A minibinder on the strands of CyaY

The binder covers a patch of beta strands and adjoining loops on CyaY, an iron-sulfur cluster assembly protein from Myxococcia. The surface is chemically mixed, with a tryptophan, several valines and a few glycines set among polar and charged side chains. All structures and effects on binding described here are computed predictions, however plausible, and none has been measured.

Target sequence: MAASKYRERARQTMTAIVSAFDDVDADDVDVEEAGDVIHLRFRGGSRCVINTQSPVEQIWLAGEGRGWHFSYDETHGKWVSDKDSDEELFAVIARITKNAVSIDLTF

Starting binder, a helical protein of 74 residues: SERERRLREAIIRVRDVLNSGRPSPEEIRRVFRELARAARAAGEPEEIRPVLEFARGFSEEVQRLALAGVREVL

A model of the two together, with the target as the first chain:
């Protein structure tokens, strides 16, 4: 049937995340995409996992010993955390990456 | 459907338990067992793996407990 807005946006979003690391040395951040899951492995041993959760129409992120759960905000065109509307998906990834390997990401 | 609703609720319960800050080993195992049951009942066993992958981002112990819960349903 017609694809939901969620599936297309989630696909575009996951692609954007992987692409943000295109110019990042694999020795600093190893990026592995498998299905609807992205694994980031940082130099130093920490990890961040980002994946789609289609039944609840969210993107989930696990990193720094925490979990985030983002829903798409149609009005502002971004994925915002369900616990803190000031936290946006790309900003959280950028912060985790900066904390882990001191790299400034742009999306 | 009713089964799809129960799967969504099971996913939300995993989310809430992992986000609670101090989930007990028994809580982790239980919510993943219930997730696996709900996913199979809905005919959507493929929905288990994304939640297991999310658990890997927390710790080896959380991952181990999540797998143990799912395996109880296998």
């Amino acid at each position: 049937m017609a694809a939901s807005k969620y599936r297309e946006r989630a696909r575009q979003t996951m692609t954007a995340i992987v692409s943000a690391f295109d110019d990042v040395d694999a020795d600093d951040v190893d990026v592995e995409e498998a299905g609807d899951v992205i694994h980031l492995r940082f130099r130093g041993g920490s990890r961040c996992v980002i994946n789609t959760q289609s039944p609840v129409e969210q993107i989930w992120l696990a990193g720094e010993g925490r979990g985030w759960h983002f829903s798409y905000d149609e009005t502002h065109g971004k994925w915002v955390s369900d616990k803190d509307s000031d936290e946006e998906l790309f900003a959280v990834i950028a912060r985790i990456t900066k904390n882990a390997v001191s790299i400034d990401l742009t999306f | 459907s009713e089964r799809e609703r129960r799967l969504r609720e099971a996913i939300i319960r995993v989310r809430d338990v992992l986000n609670s800050g101090r989930p007990s080993p028994e809580e982790i195992r239980r919510v993943f067992r219930e997730l696996a049951r709900a996913a199979r009942a809905a005919g959507e066993p493929e929905e288990i793996r994304p939640v297991l992958e999310f658990a890997r981002g927390f710790s080896e112990e959380v991952q181990r407990l999540a797998l143990a819960g799912v395996r109880e349903v296998l």

The starting design meets the target through helices 1 and 3. Each trial is made on the current lead, the best design so far, and compared with it. Every replacement is in the binder.

Trial 1 makes G43D, at a loop glycine with no lasting target contact. Predicted affinity is about the same, and the starting design remains the current lead. The aspartate also stays clear of the target, which probably explains the indifference.

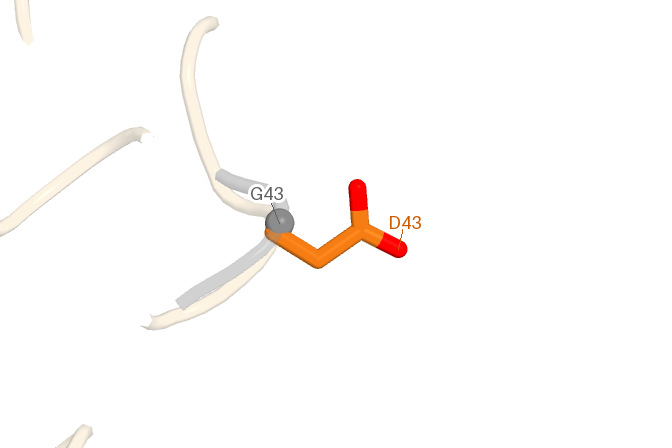
G43D, with old side chains gray and new ones orange; target residues are blue in the close-ups, but none is near enough to appear here. These views use one predicted model apiece and draw its polar contacts as dashes; the discussion ignores those that don't recur across predictions.

Trial 2 combines E44K in the same loop with R49H in helix 3, neither original residue engaging the target steadily. The pair scores level with the current lead and is set aside. Neither new side chain finds a partner, so the altered charges seem to matter little.

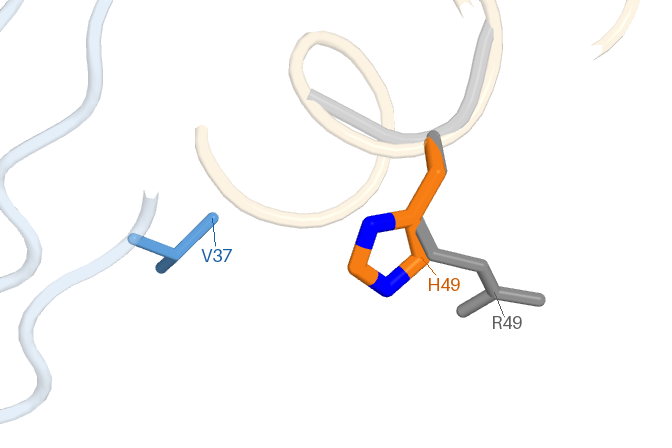
R49H beside target V37.

Trial 3 brings P50L and V51Q to helix 3. The proline's backbone hydrogen-bonds to target N51 and Q53, while the valine only grazes target Q53 and W60. The calculation shows no real preference, and neither is kept. The leucine rests against target D36 and the glutamine hydrogen-bonds to target Q53, but binder R15 loses its salt bridge to target D82. Gains and losses may cancel.

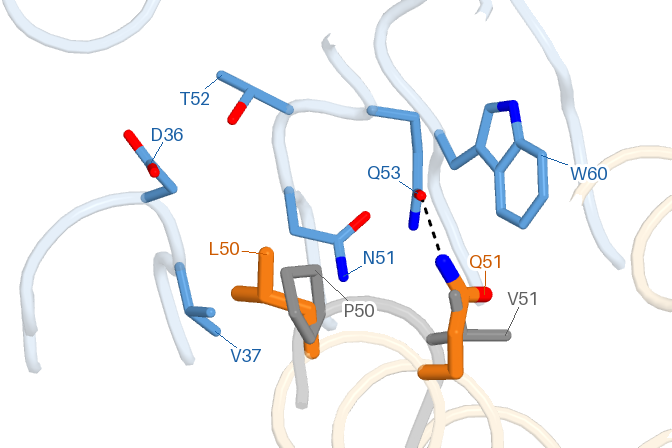
P50L and V51Q with target D36, N51, Q53 and W60.

Trial 4, R56W, replaces a helix 3 arginine lying near the like charges of target R41 and R47. Affinity is expected to hold steady, and the arginine stays. The tryptophan lies against target H39, R41, R47 and V49, yet the added contacts and the removal of a like charge bring no advantage, which the contacts do not explain.

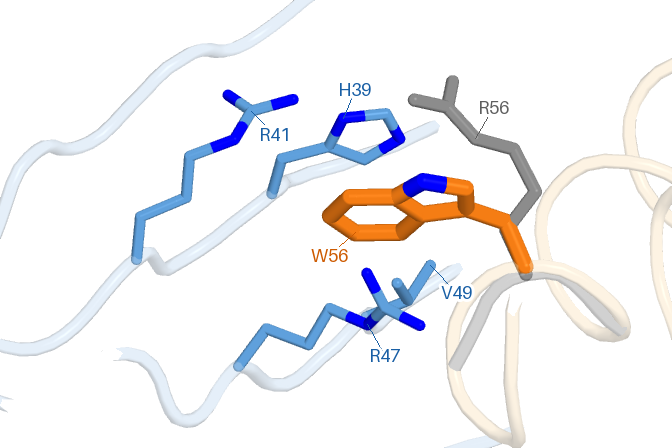
R56W with target H39, R41, R47 and V49.

Trial 5 introduces Q63K in helix 4, where the glutamine has no regular target partner. The variant roughly ties with the current lead and is dropped. The lysine is equally unengaged, suggesting a position outside the interface.

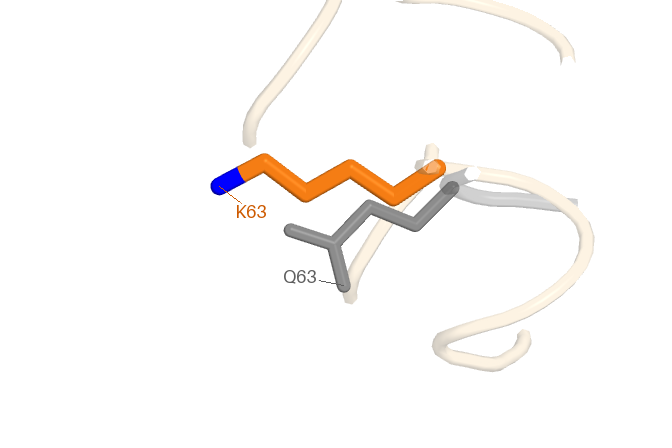
Q63K, with no target residue close enough to draw.

Trial 6 makes R15Q in helix 1. The arginine lies against target W60 and H69, hydrogen-bonds to Q58 and forms a salt bridge with D82. Predicted affinity is essentially unchanged, so arginine is retained. Glutamine preserves the packing and the hydrogen bond, and a new salt bridge from binder D16 to target K83 may offset the lost one.

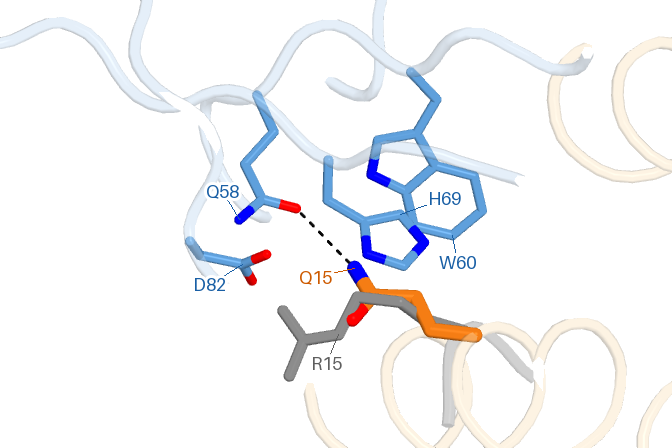
R15Q with target Q58, W60, H69 and D82.

Trial 7 joins G43D to V51N. The glycine has no steady partner, and the valine brushes target Q53 and W60. The pair is expected to enhance affinity greatly, and both replacements enter the current lead. Binder N51 hydrogen-bonds to target Q53, which binder I11 now touches too, while binder P50 trades its backbone hydrogen bonds for packing against target N51. Because G43D alone is neutral, the asparagine is the likelier cause, though the two could cooperate. Glutamine bonds to the same partner in trial 3 without a gain, so the shorter reach of asparagine may matter.

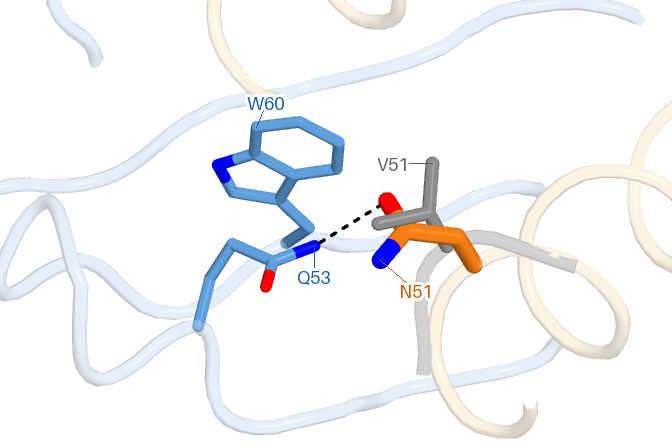
V51N with target Q53 and W60.

Trial 8 pairs R15N with R56K. In the current lead, binder R15 rests on target W60 and H69, and binder R56 touches target H39 and R47, hydrogen-bonding to the histidine. The variant scores far below the current lead and is discarded. The asparagine still meets both rings and hydrogen-bonds to target H69, whereas the lysine loses target H39 and sits near the positive R41 and R47. Either the shorter side chain at 15 or poorly compensated repulsion at 56 could be responsible.

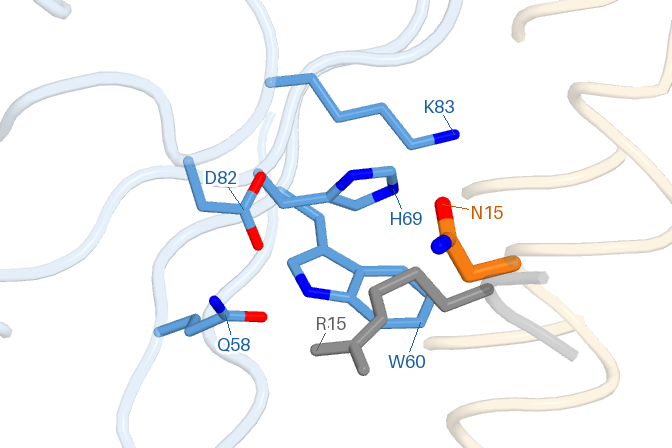
R15N with target Q58, W60, H69, D82 and K83.

Trial 9, F58N, replaces a helix 3 ring that covers target A62, G65, R66 and G67. Predicted affinity is much lower, and phenylalanine stays. The asparagine makes only glancing contact with target A62. Alanine and glycine leave backbone exposed, a flat surface that probably suits a broad ring better than a small amide.

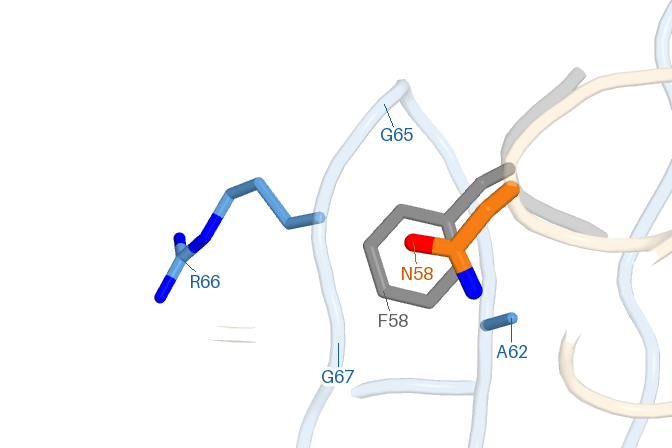
F58N with target A62, G65, R66 and G67.

Trial 10 places R8W in helix 1, where the arginine leans on target loop residues P55 and V56. The calculation strongly disfavors the replacement, and it is rejected. No reliable binding geometry emerges, so new contacts cannot be assigned. A rigid indole may be too bulky beside this loop.

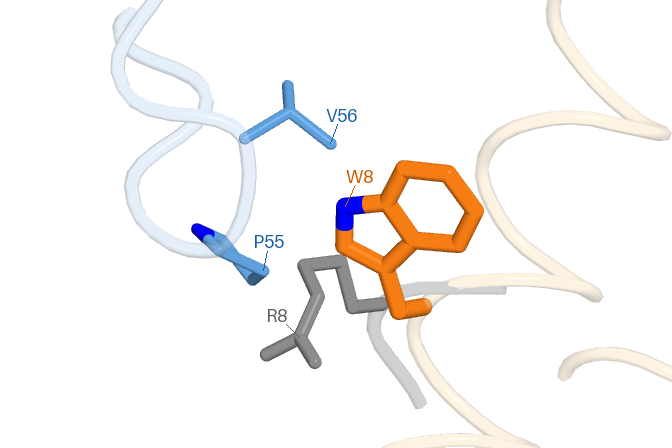
R8W with target P55 and V56.

Trial 11 combines R15H and P50T. The arginine contacts target W60 and H69, and the proline contacts target N51. Together they are expected to reduce affinity sharply, and neither is adopted. The modelled complex is too uncertain to reveal a cause or to separate the two replacements.

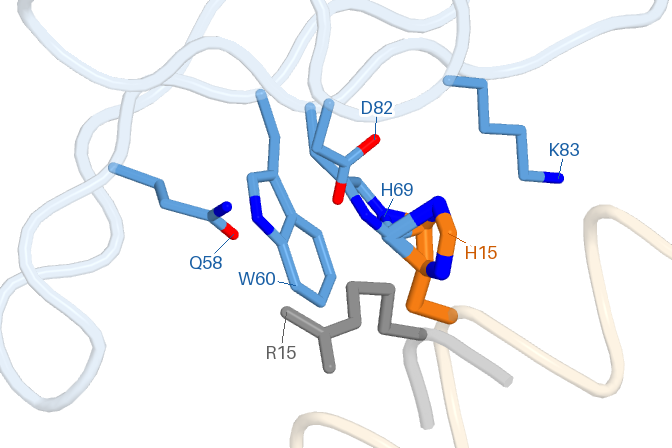
R15H with target Q58, W60, H69, D82 and K83.

Trial 12, N51R, replaces the binder asparagine that hydrogen-bonds to target Q53. It scores far below the current lead, which keeps its asparagine. Arginine also bonds to that glutamine, but binder I11 loses contact with target Q53 and V56, and binder E47 with target P55. The hydrogen bond alone thus seems insufficient, and a long side chain may disturb the neighboring packing.

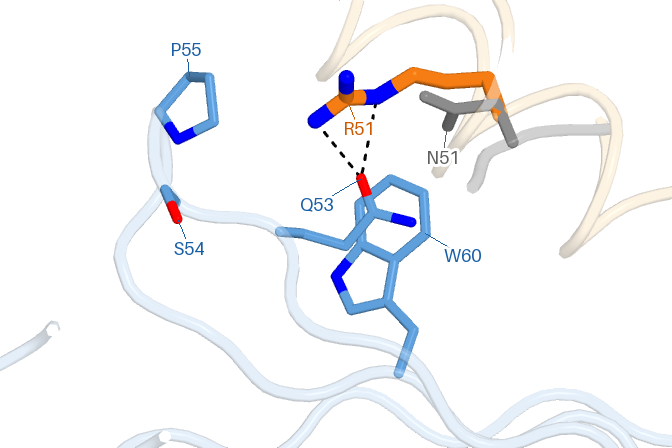
N51R with target Q53, S54, P55 and W60.

Trial 13 makes A39L in helix 2, at an alanine without persistent target contact. Predicted affinity is higher, and the leucine joins D43 and N51 in the current lead. It has no steady target partner either, so the contacts do not explain the gain. Better packing within the binder is one possibility.

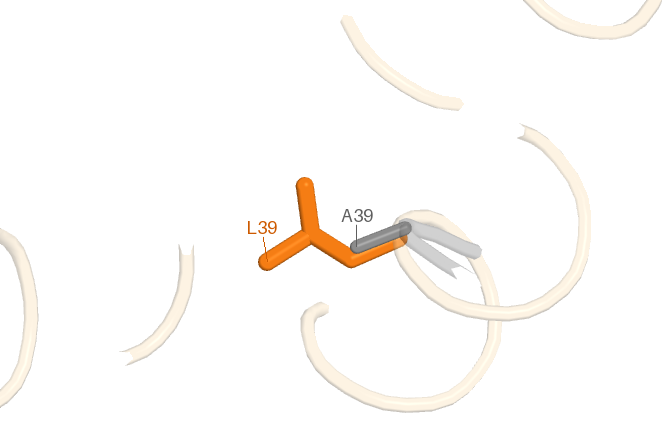
A39L, with no target residue near enough to show.

Trial 14 combines R8A with F54Q. The arginine now touches target P55, and the helix 3 phenylalanine lies on target W60, L61 and A62. The pair is heavily disfavored by the calculation and goes no further. Alanine keeps the proline contact. Glutamine touches target W60 and A62 and hydrogen-bonds to target N51 and the A62 backbone, but loses L61. These bonds may be poor payment for a buried aromatic ring, although R8A could share the blame.

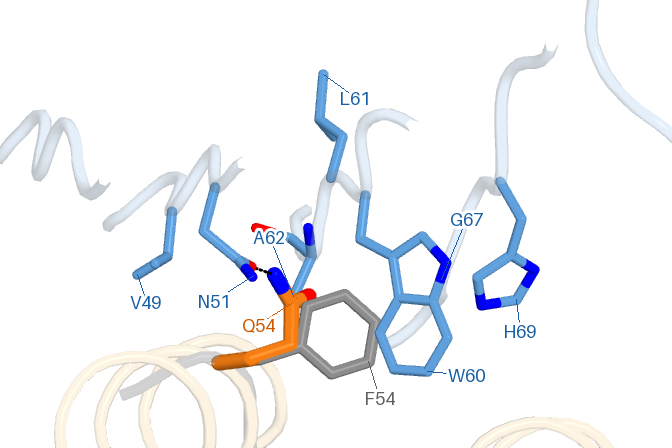
F54Q with target N51, W60, L61, A62 and their neighbors.

Trial 15 makes L7H in helix 1 and E53F in helix 3. The leucine touches target P55, while the glutamate rests on target V37 and hydrogen-bonds to H39. Predicted affinity is lower, and the current lead stands. Both packing contacts survive, but the hydrogen bond disappears, as does a salt bridge from binder E60 to target R47. Losing an acid near this basic patch may be costly, though a more polar residue against the proline could also contribute.

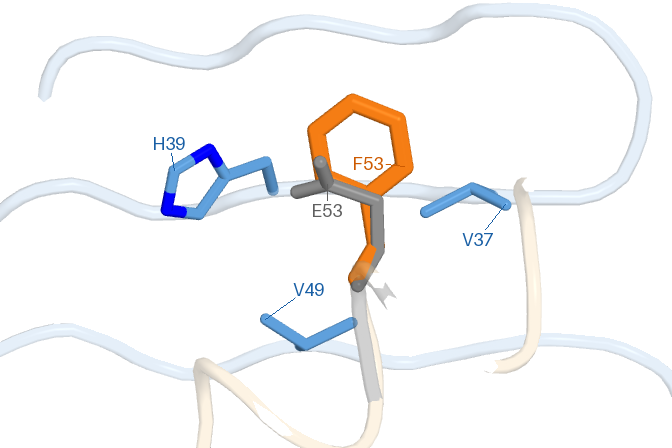
E53F with target V37, H39 and V49.

Trial 16 puts L7K and I11L in helix 1. Binder L7 meets target P55, and binder I11 nestles among target Q53, P55, V56 and W60. The replacements are expected to reduce affinity and are not carried forward. The lysine has no lasting contact, and the new leucine misses target V56. Both thin the nonpolar cover over this loop, a plausible cause that cannot be assigned to either alone.

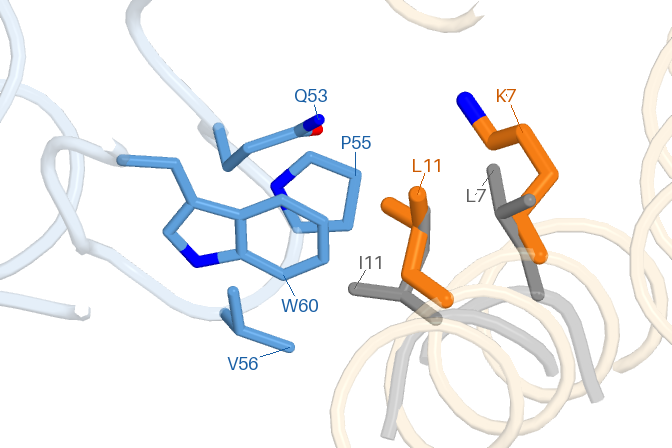
I11L and L7K with target Q53, P55, V56 and W60.

The best design overall comes from trial 13. It carries G43D, V51N and A39L, its interface is modelled with confidence, and its predicted affinity is far higher than that of the start.

Final sequence: SERERRLREAIIRVRDVLNSGRPSPEEIRRVFRELARALRAADEPEEIRPNLEFARGFSEEVQRLALAGVREVL

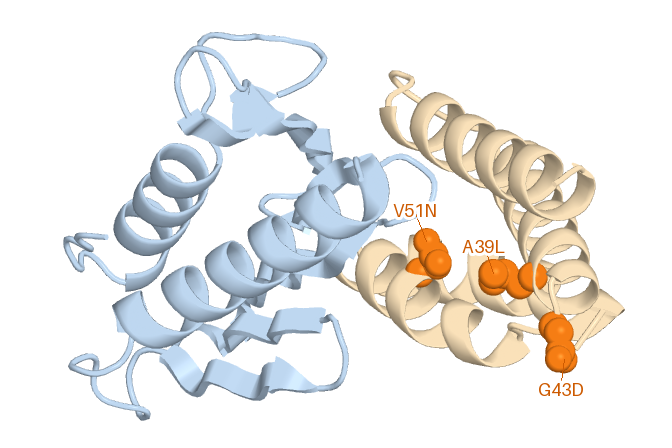
The final complex, with the target pale blue, the binder pale orange and the side chains from A39L, G43D and V51N as orange spheres.

The predictions favor a binder that lays aromatic rings on the strands and nonpolar side chains on the nearby loop. Binder F58 covers the target's glycine-rich stretch from A62 to G67, and has the most direct support. On the evidence of paired replacements, the calculation also prefers binder F54 against target W60, L7 and I11 around target P55, and E53 beside target H39. At binder position 51 it favors a short polar amide facing target Q53. At binder position 15, arginine or, in the starting design, glutamine serves to lie along target W60 and H69. Away from the interface, leucine is favored over alanine at binder position 39.

The predictions argue against tryptophan at binder position 8, arginine at 51 and a small polar residue at 58, and less directly against asparagine or histidine at 15. On this surface, an extra contact or hydrogen bond appears to count for little unless the surrounding packing is preserved.